# Designing an antibody Fv against an Aspergillus GRF-like zinc ribbon domain-containing protein

Target: MDPTSPHWAIRKAPRCLTCGSETRHRRTSRNNPNGNAGRPLYECTNSKCLKFSCFGDMRGVLMENPACNCSSLLHSRLQIAGRDRQYPRALHYTCAVGRCSYFSYLTNERDEKIIYTDPILAPAEMARRGL

Starting Fv, numbered sequentially along each chain: VH: QVQLVQSGAEVKKPGASVKVSCKASGYTFTNSVISWVRQAPGQGLEWMGVIKVDGITRYAQKLQGRVTMTTDTSTSTAYMELRSLRSDDTAVYYCARRFFVGMDVWGQGTTVTVSS VL: DIQMTQSPSSLSASVGDRVTITCRASEDIDITLSWYQQKPGKAPKLLIYAIDFLHTGVPSRFSGSGSGTDFTLTISSLQPEDFATYYCQQNYEQSTFGQGTKLEIK

Structure prediction before any mutation:
Amino acid sequence: MDPTSPHWAIRKAPRCLTCGSETRHRRTSRNNPNGNAGRPLYECTNSKCLKFSCFGDMRGVLMENPACNCSSLLHSRLQIAGRDRQYPRALHYTCAVGRCSYFSYLTNERDEKIIYTDPILAPAEMARRGL
Amino acid sequence: QVQLVQSGAEVKKPGASVKVSCKASGYTFTNSVISWVRQAPGQGLEWMGVIKVDGITRYAQKLQGRVTMTTDTSTSTAYMELRSLRSDDTAVYYCARRFFVGMDVWGQGTTVTVSS
Amino acid sequence: DIQMTQSPSSLSASVGDRVTITCRASEDIDITLSWYQQKPGKAPKLLIYAIDFLHTGVPSRFSGSGSGTDFTLTISSLQPEDFATYYCQQNYEQSTFGQGTKLEIK
């Protein structure tokens, strides 16, 4: 269980960007290995889709993040890519509210993707580190 | 440290245009999102629009067609141009840096007076 | 456009009072609600963003609450420097401000 009892900050569920269906409130598994155990999220309700839309909290929404492309031009959310992604543990920005497909990897000065190599910590500690 | 410094006061006639500058310092401008807000004498705040540096713009519907917002990253400066000025465009014009849903740093304001 | 209606338009209060100012959106604006303080002749200052997140350097006597369409700014113990006009702002779409609430110190 999430020790901070994470607050549902984003309360208006987005529409799924892939199929246009409604999304539903969910939480990640308690066994999530990426520091997201019990974290609130929105997921597509279409049984043929079921895609992740966005997290429902404010973790990773930082002052220095680039804006996404949605109508509100909100600052994006910093996330760690899961192990099943093309670049596991790569740091990236995505739309914080799930309303556009904005995606950008963090890169160093040599245009190399920045990979998170530190230990994965409990959700509250990851949140304090801006992840 | 983080500052937005705006150009000086302007006096214009109806039908003219005005271009207000907003120079940023003390932070990295390249990811910046700049909003423009005006305030007529004795009135409340009116949002004019927003620009993502080297990206998209959004304008208030009321001003669509009369306003253009631009940026110049080489000088860390945002610009707002309002055309076909009318007397009811008399206001103080502010630029402000966006952080998420809010505007955390504001310029000092630029008074624009439109009179015949 | 999303209309933002503030209430009251003005109020008078004494130092130490608990003050509440409300803001109502014409439609659900999710978390995109911010509060600003403006003193005469000055630019606005951000107090609260995303409904209830206190901006850096803002005194803890300021707090925000609400959801969806109904939002509240609270000053738990009014201080002399809190004399100002307060604005709410939605940034869900085509951002708009409330008309303002002028807070006068008795």
């Amino acid at each position: 269980m999430d020790p901070t009892s994470p607050h549902w900050a984003i309360r208006k569920a987005p529409r799924c960007l892939t199929c246009g269906s409604e999304t539903r409130h969910r939480r990640t598994s308690r066994n999530n290995p990426n520091g997201n155990a019990g974290r609130p999220l929105y997921e597509c309700t279409n049984s043929k889709c079921l895609k992740f839309s966005c997290f429902g909290d404010m973790r990773g929404v930082l002052m220095e993040n680039p804006a996404c492309n949605c109508s509100s031009l909100l600052h994006s959310r910093l996330q760690i890519a899961g192990r099943d992604r093309q670049y596991p543990r790569a740091l990236h920005y995505t739309c914080a509210v799930g309303r556009c497909s904005y995606f950008s990897y963090l890169t160093n000065e040599r245009d190399e993707k920045i990979i998170y190599t530190d230990p994965i910590l409990a959700p509250a500690e990851m949140a304090r580190r801006g992840l | 440290q983080v500052q937005l410094v705006q150009s000086g006061a302007e006096v214009k006639k109806p039908g003219a245009s005005v271009k207000v500058s907003c120079k940023a310092s003390g932070y990295t401008f390249t990811n910046s999102v700049i909003s423009w807000v005006r305030q007529a004498p004795g009135q409340g705040l009116e949002w004019m629009g927003v620009i993502k540096v080297d990206g998209i713009t959004r304008y208030a519907q009321k001003l669509q067609g009369r306003v253009t917002m631009t940026t110049d990253t080489s000088t860390s400066t945002a610009y707002m141009e309002l055309r076909s000025l009318r007397s009811d465009d008399t206001a103080v014009y502010y630029c402000a840096r966006r952080f998420f849903v809010g505007m955390d740093v504001w310029g000092q304001g630029t008074t624009v007076t439109v009179s015949s | 456009d999303i209309q933002m209606t503030q209430s009251p338009s003005s109020l008078s209060a004494s130092v130490g009072d608990r003050v509440t100012i409300t803001c109502r959106a014409s439609e659900d604006i999710d978390i995109t609600l911010s509060w600003y303080q403006q003193k005469p002749g000055k630019a606005p200052k951000l107090l609260i963003y995303a409904i209830d997140f206190l901006h850096t350097g803002v005194p803890s006597r300021f707090s925000g609450s609400g959801s969806g369409t109904d939002f509240t700014l609270t000053i738990s113990s009014l201080q002399p420097e809190d004399f100002a006009t307060y604005y709410c702002q939605q940034n869900y779409e085509q951002s708009t401000f409330g008309q303002g609430t002028k807070l006068e110190i008795k």

All structures and binding outcomes here are computed predictions, and none comes from an assay.

## Round 1: VL D30T, D52L and N91P

Adding VL D30T, D52L and N91P was predicted to weaken binding, and the starting design stayed the running best. In CDR-L1, VL D30 had formed a salt bridge with target R99 and hydrogen-bonded to the backbone of target R11 and K12. Threonine, lacking the charge, only grazed K12. In CDR-L3, proline lost the backbone hydrogen bond from VL N91 to target S72. The CDR-L2 leucine gained contact with target M1 and H7, which probably did not repay the lost polar bonds.

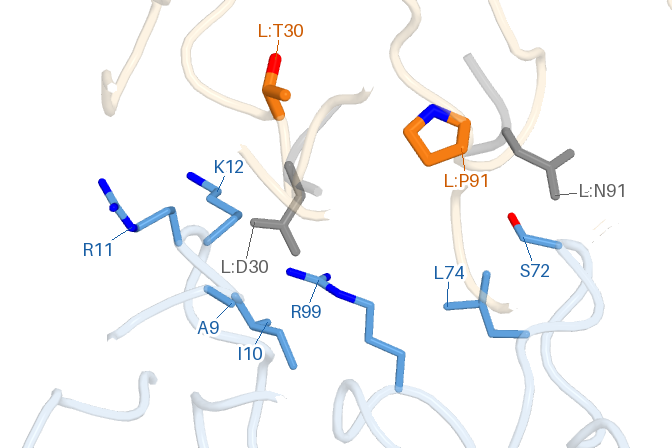
VL D30T and N91P near target R11, K12, S72 and R99, with old side chains gray, new ones orange and target residues blue. Each close-up shows one of several predicted models, with close polar atoms joined by dashes; only those that persist from model to model count as bonds in the text.

## Round 2: VH R98Q, VL I31F and VL I51V

The variant with VH R98Q, VL I31F and VL I51V was predicted to bind more avidly, and it became the running best. In CDR-H3, VH R98 had hydrogen-bonded to the backbone of target S72 and L73. Glutamine kept the S72 bond without bringing a positive charge into the interface. VL F31 lay against target I10 and V97, where isoleucine had met A9 and I10, and VL V51 in CDR-L2 just brushed target R11. This round alone could not apportion the gain.

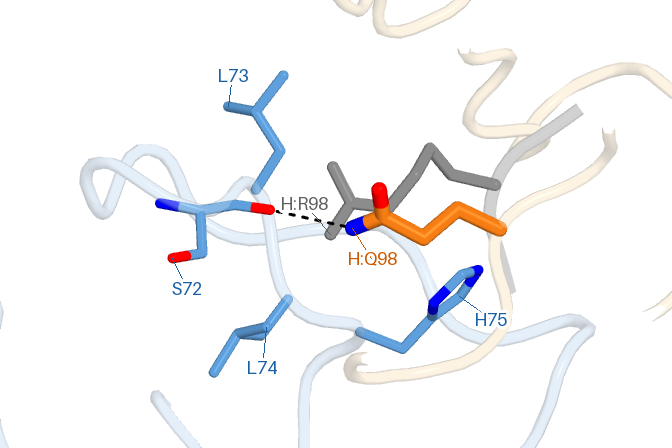
VH R98Q beside target S72, L73, L74 and H75.

## Round 3: VL F31I

For predicted binding, reverting with VL F31I was inconsequential, so phenylalanine stayed. Isoleucine gave up target V97 and recovered A9, while keeping I10. This small hydrophobic patch seemed to accept either side chain, which suggested that the previous gain came from VH R98Q, VL I51V or both.

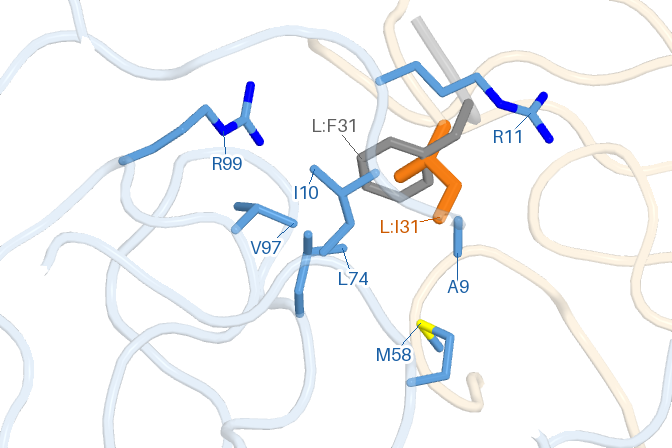
VL F31I near target A9, I10 and V97.

## Round 4: VH K52H

Introducing VH K52H lowered predicted binding, and the swap was dropped. From CDR-H2, the lysine had lain along target A67 and hydrogen-bonded to its backbone and to N69. Histidine still touched A67 but made neither bond, and VH R58 also lost its bond to the N69 backbone. A short, rigid ring probably could not reach the acceptors available to a flexible lysine.

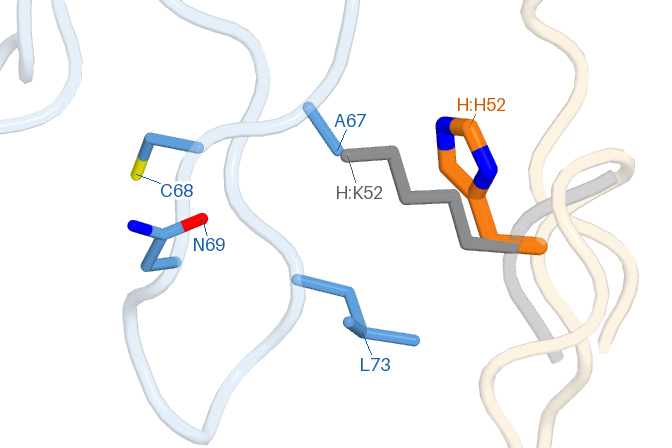
VH K52H beside target A67, C68 and N69.

## Round 5: VH V33N, K52L and Q98M

Adding VH V33N, K52L and Q98M was expected to make binding much weaker, and none was kept. In CDR-H1, asparagine lost the valine's contact with target H75 and only skimmed A67. VH L52 rested on target L73 but could not replace the lysine's hydrogen bonds, and VH M98 lost the bond to the target S72 backbone. A polar group had replaced a packing side chain while nonpolar ones replaced hydrogen-bond donors, and any of these changes could have contributed.

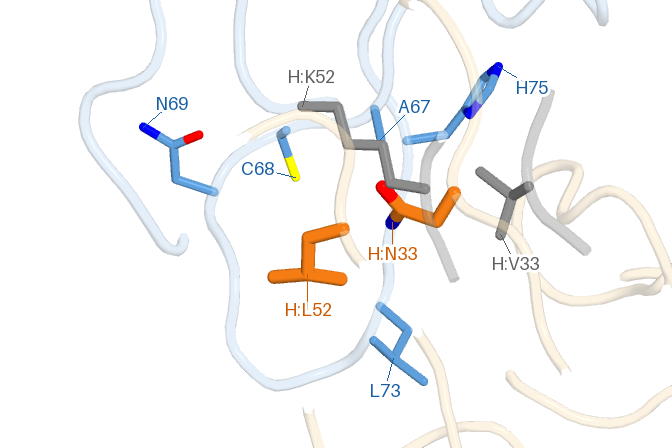
VH K52L and V33N near target A67, N69, L73 and H75.

## Round 6: VH I51D, VH R97L and VL F31L

The variant with VH I51D, VH R97L and VL F31L was predicted to bind less avidly than the running best, and was set aside. VL L31 met target A9 and I10, as the tolerated isoleucine had, so suspicion fell more on the heavy chain. In CDR-H3, leucine lost most of the contact VH R97 had made with target M63. VH position 51 hardly reached target L73 with either residue, but it usually faces the domain core, where aspartate might have unsettled CDR-H2.

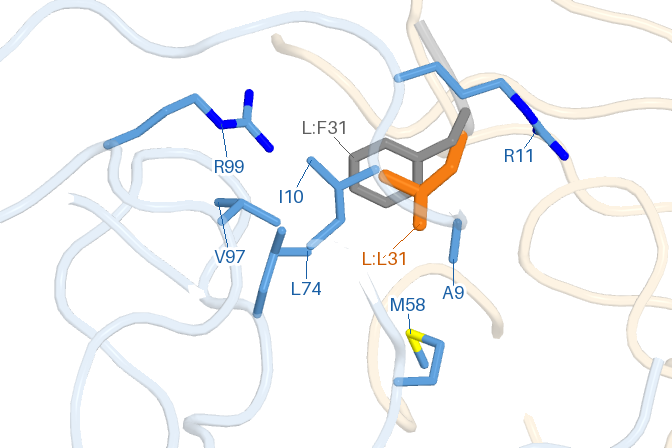
VL F31L near target A9, I10 and V97.

## Round 7: VL D30R and F53Y

In the prediction, VL D30R with F53Y was harmful to binding, and both were discarded. Arginine still lay against target K12, but the aspartate's bond to that residue's backbone and its salt bridge with R99 were gone. A positive charge plausibly sat badly among these basic residues. In CDR-L2, VL Y53 kept target H7, A9 and M58 and added a hydrogen bond to the H7 backbone, but let go of M1 and P3.

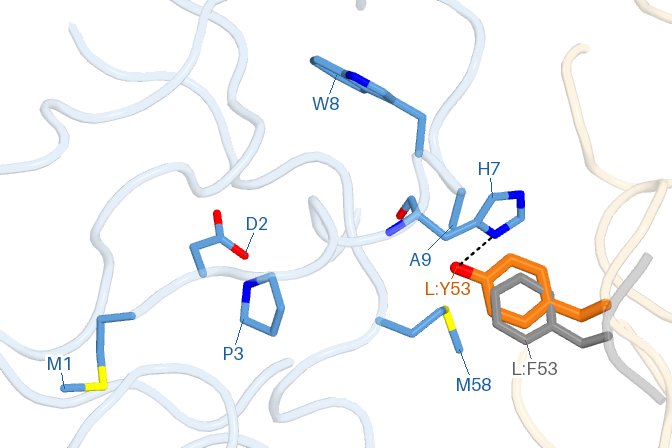
VL F53Y among target M1, P3, H7, A9 and M58.

## Round 8: VH I51Y and VL N91T

Introducing VH I51Y and VL N91T reduced modelled binding, leaving the running best unchanged. VL T91 touched target L73 but lost the backbone hydrogen bond to S72. VH Y51 made no lasting contact, and VH N31 in CDR-H1 came away from target E64, N65 and P66. The bulky tyrosine may have shifted the neighboring loops, though its effect could not be separated from the threonine's.

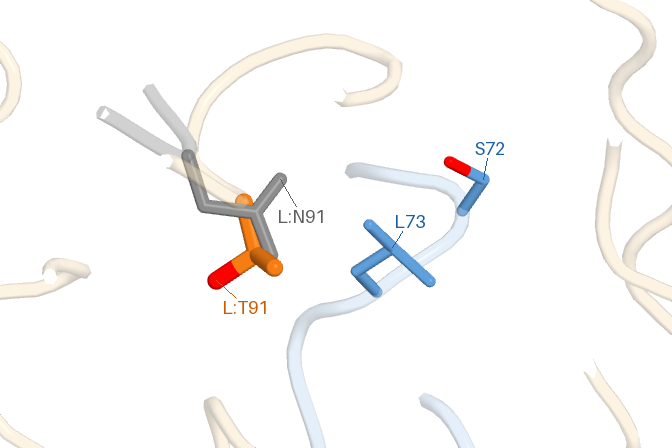
VL N91T beside target S72 and L73.

## Round 9: VH V50T, VH R58H and VL D52E

Adding VH V50T, VH R58H and VL D52E was predicted to loosen binding, so they were not retained. In CDR-H2, VH T50 met target L73 as valine had, while VH H58 touched S71 and L73 but lost the arginine's hydrogen bonds to the N69 and S71 backbone. VL E52 preserved the salt bridge with target R11 but not the aspartate's bonds to M1 and H7. Even these fairly conservative swaps cost hydrogen bonds, probably because reach mattered as well as charge.

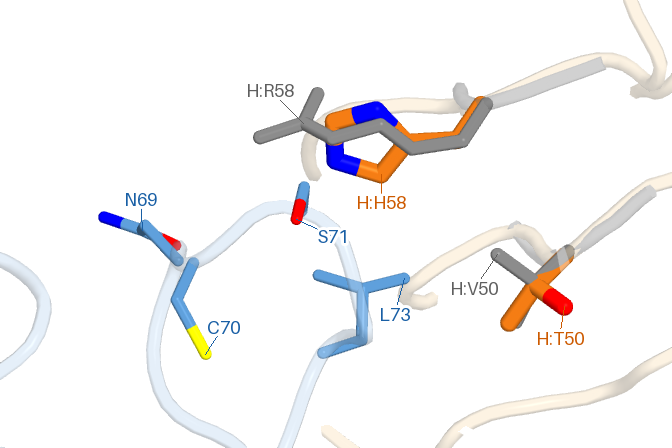
VH R58H and V50T near target N69, S71 and L73, with the old binder laid onto the new pose.

## Round 10: VL D28I

The VL D28I variant was expected to bind less avidly than the running best, and was rejected. The CDR-L1 aspartate had rested against target K12, whereas isoleucine found no stable partner. Across the interface, VH K52 and R58 lost their bonds to target N69. An acid near K12 was probably useful electrostatically, even without a persistent salt bridge.

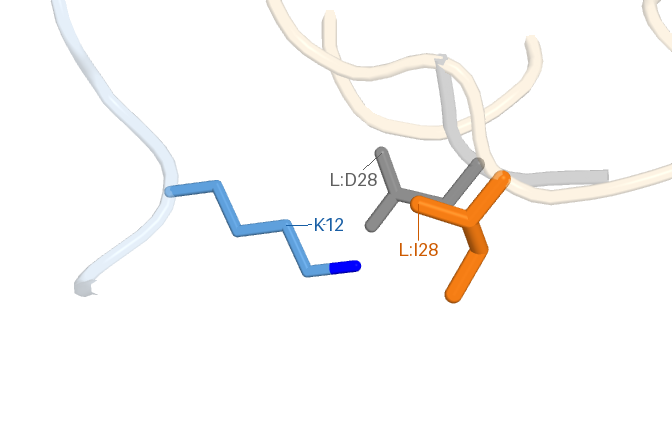
VL D28I beside target K12.

## Round 11: VH V33A, VH R58K and VL L54F

The combination of VH V33A, VH R58K and VL L54F was computed to be detrimental to binding, and was left behind. Alanine no longer reached target H75. Lysine hydrogen-bonded to target S71 but lost N69 and L73, suggesting that charge alone could not replace arginine's broad guanidinium group. VL position 54 in CDR-L2 went from a glancing contact with target M1 to none. The bonds from VH K52 to the target A67 backbone and from VH Q98 to S72 also disappeared.

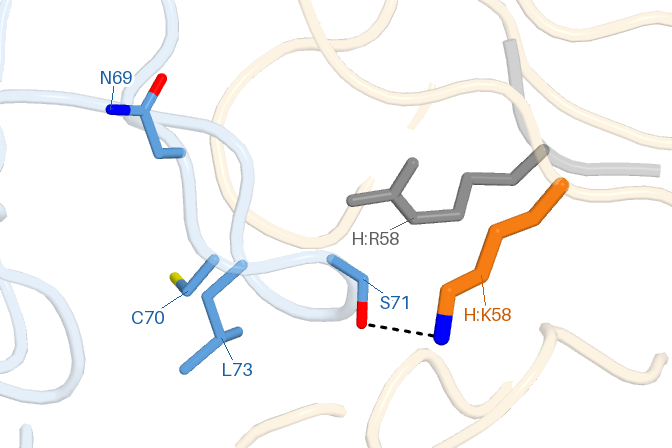
VH R58K beside target N69, S71 and L73.

## Round 12: VH V33Y and VL F53M

Introducing VH V33Y and VL F53M sharply lowered predicted binding, and neither went forward. Tyrosine lay against target A67 and L73 instead of H75, and VH N31 lost its hold on target E64 and N65. Methionine kept only target M1 from the surface that VL F53 had covered, abandoning P3, H7, A9 and M58. Crowding at one site and the loss of a broad aromatic face at the other were both plausible causes.

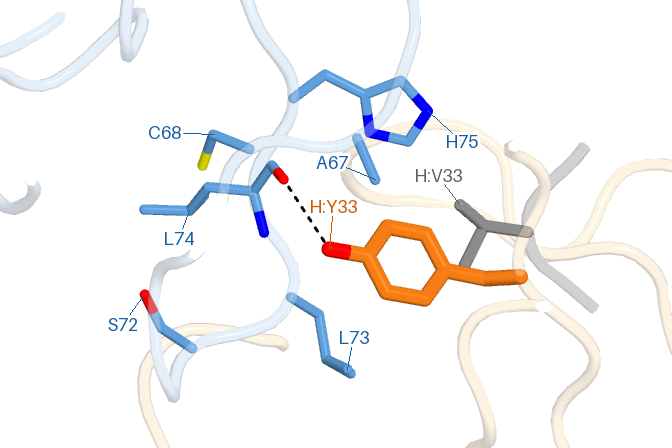
VH V33Y near target A67, L73 and H75.

## Round 13: VH I56T and VL Q94L

Adding VH I56T and VL Q94L was expected to tighten binding, and this became the running best. In CDR-H2, isoleucine had leaned on target N69 and L73, which threonine touched only lightly. VL position 94 in CDR-L3 had no consistent target contact before or after. The contacts did not explain the gain, and neither swap was tested alone.

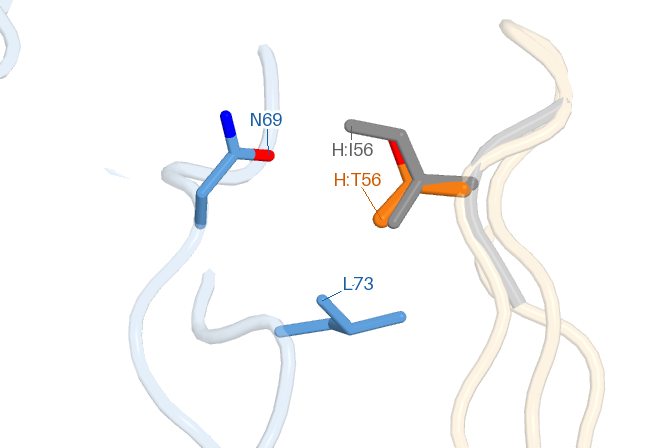
VH I56T beside target N69 and L73.

## Round 14: VL N91F

The VL N91F variant was predicted to bind more avidly than the running best, and replaced it. Unlike proline and threonine, phenylalanine kept the backbone hydrogen bond to target S72. The gains lay elsewhere: VH F99 met target H75, VH V101 met L74 and VH R58 settled against S71. VL Y92 lost its backbone bonds to target S71 and S72, and VL F53 lost A9. The ring may have helped indirectly, by bracing the adjacent CDR-H3.

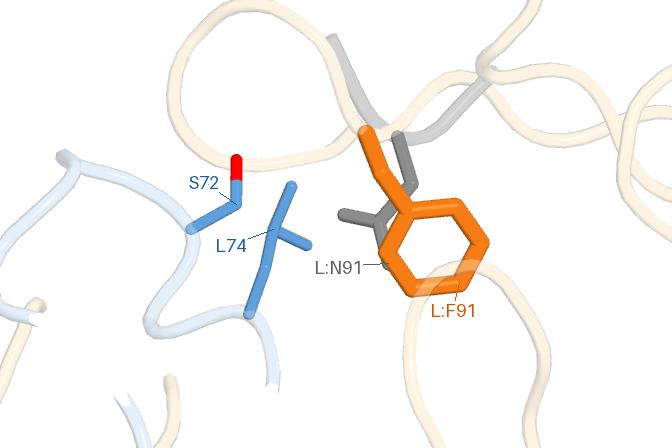
VL N91F near target S72 and L74.

## Round 15: VH F100K

For modelled binding, VH F100K was harmful, so phenylalanine remained. This CDR-H3 ring had nestled among target M58, V61, L74, A96 and V97, with its backbone hydrogen-bonded to H75. Lysine kept only M58 and V61, and VL Y49 and F53 both lost target M58. A slender, charged side chain was presumably a poor filler for this hydrophobic pocket.

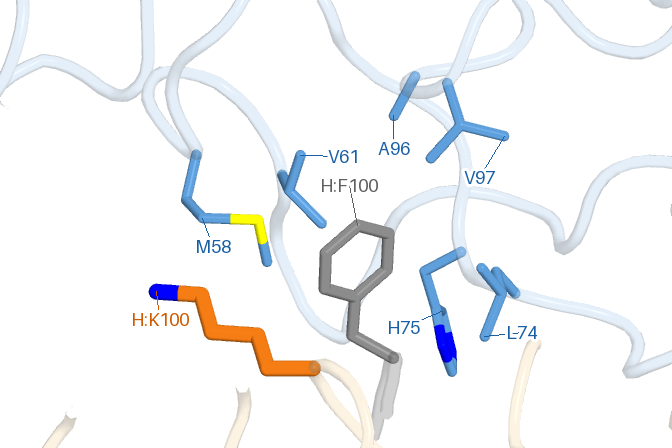
VH F100K among target M58, V61, L74, H75, A96 and V97.

## Round 16: VH Q98N and VL F31Y

Introducing VH Q98N and VL F31Y greatly reduced predicted binding, and both were dropped. Asparagine, a methylene shorter than glutamine, lost the hydrogen bond to the target S72 backbone, probably for lack of reach. Tyrosine kept target I10 and V97 but lost A9, and its hydroxyl may have been unwelcome on that nonpolar patch. The two effects could not be separated.

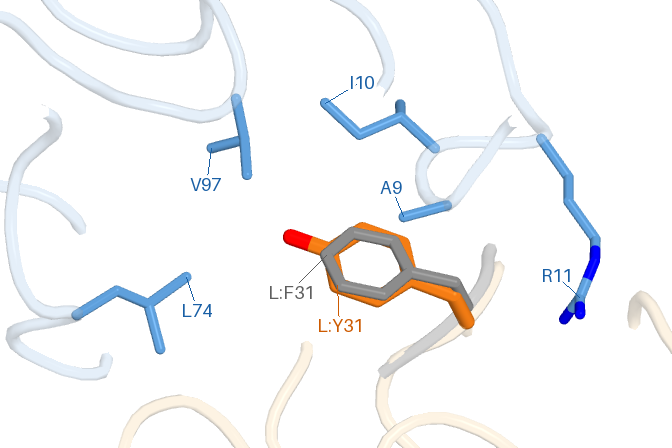
VL F31Y near target A9, I10 and V97.

## The best design and what the target wants

The best design came from round 14 and carried VH I56T and R98Q with VL I31F, I51V, N91F and Q94L. It was predicted to bind far better than the start, with a confidently modelled interface.

Final Fv: VH: QVQLVQSGAEVKKPGASVKVSCKASGYTFTNSVISWVRQAPGQGLEWMGVIKVDGTTRYAQKLQGRVTMTTDTSTSTAYMELRSLRSDDTAVYYCARQFFVGMDVWGQGTTVTVSS VL: DIQMTQSPSSLSASVGDRVTITCRASEDIDFTLSWYQQKPGKAPKLLIYAVDFLHTGVPSRFSGSGSGTDFTLTISSLQPEDFATYYCQQFYELSTFGQGTKLEIK

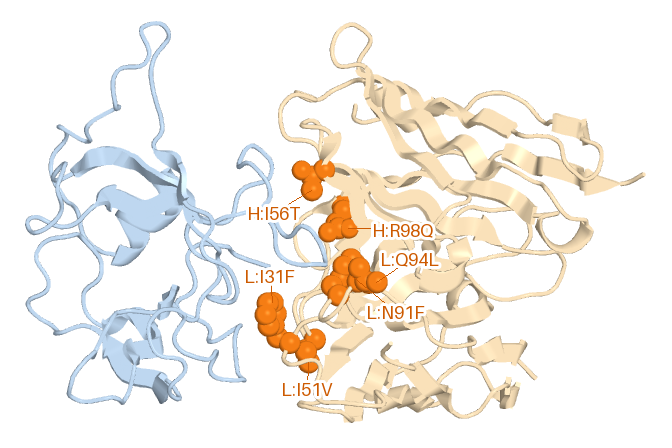
The whole final complex, with the target pale blue, the binder pale orange and side chains that differ from the start as orange spheres.

The predictions favored a hydrophobic center, with VH F100 in the pocket formed by target M58, V61, L74, A96 and V97, and VH F99 against V61, L62, M63 and H75. Beside it they favored phenylalanine at VL 53, phenylalanine or isoleucine at VL 31, and a compact valine at VH 33 against target H75. Phenylalanine at VL 91 was predicted to help, apparently without direct side-chain contact.

Along the target loop from A67 to S72, they favored long hydrogen-bond donors able to reach the backbone: VH K52, R58 and Q98. Facing target R11, K12 and R99, they favored aspartates at VL 28, 30 and 52.

The single swaps argued against a lysine in the hydrophobic pocket, a histidine at VH 52 and an isoleucine in place of the acid at VL 28. Less certainly, because they came in combinations, the predictions disfavored removing or reversing the charge at VL 30, shortening VH 58 or Q98, and replacing VH V33 or I51.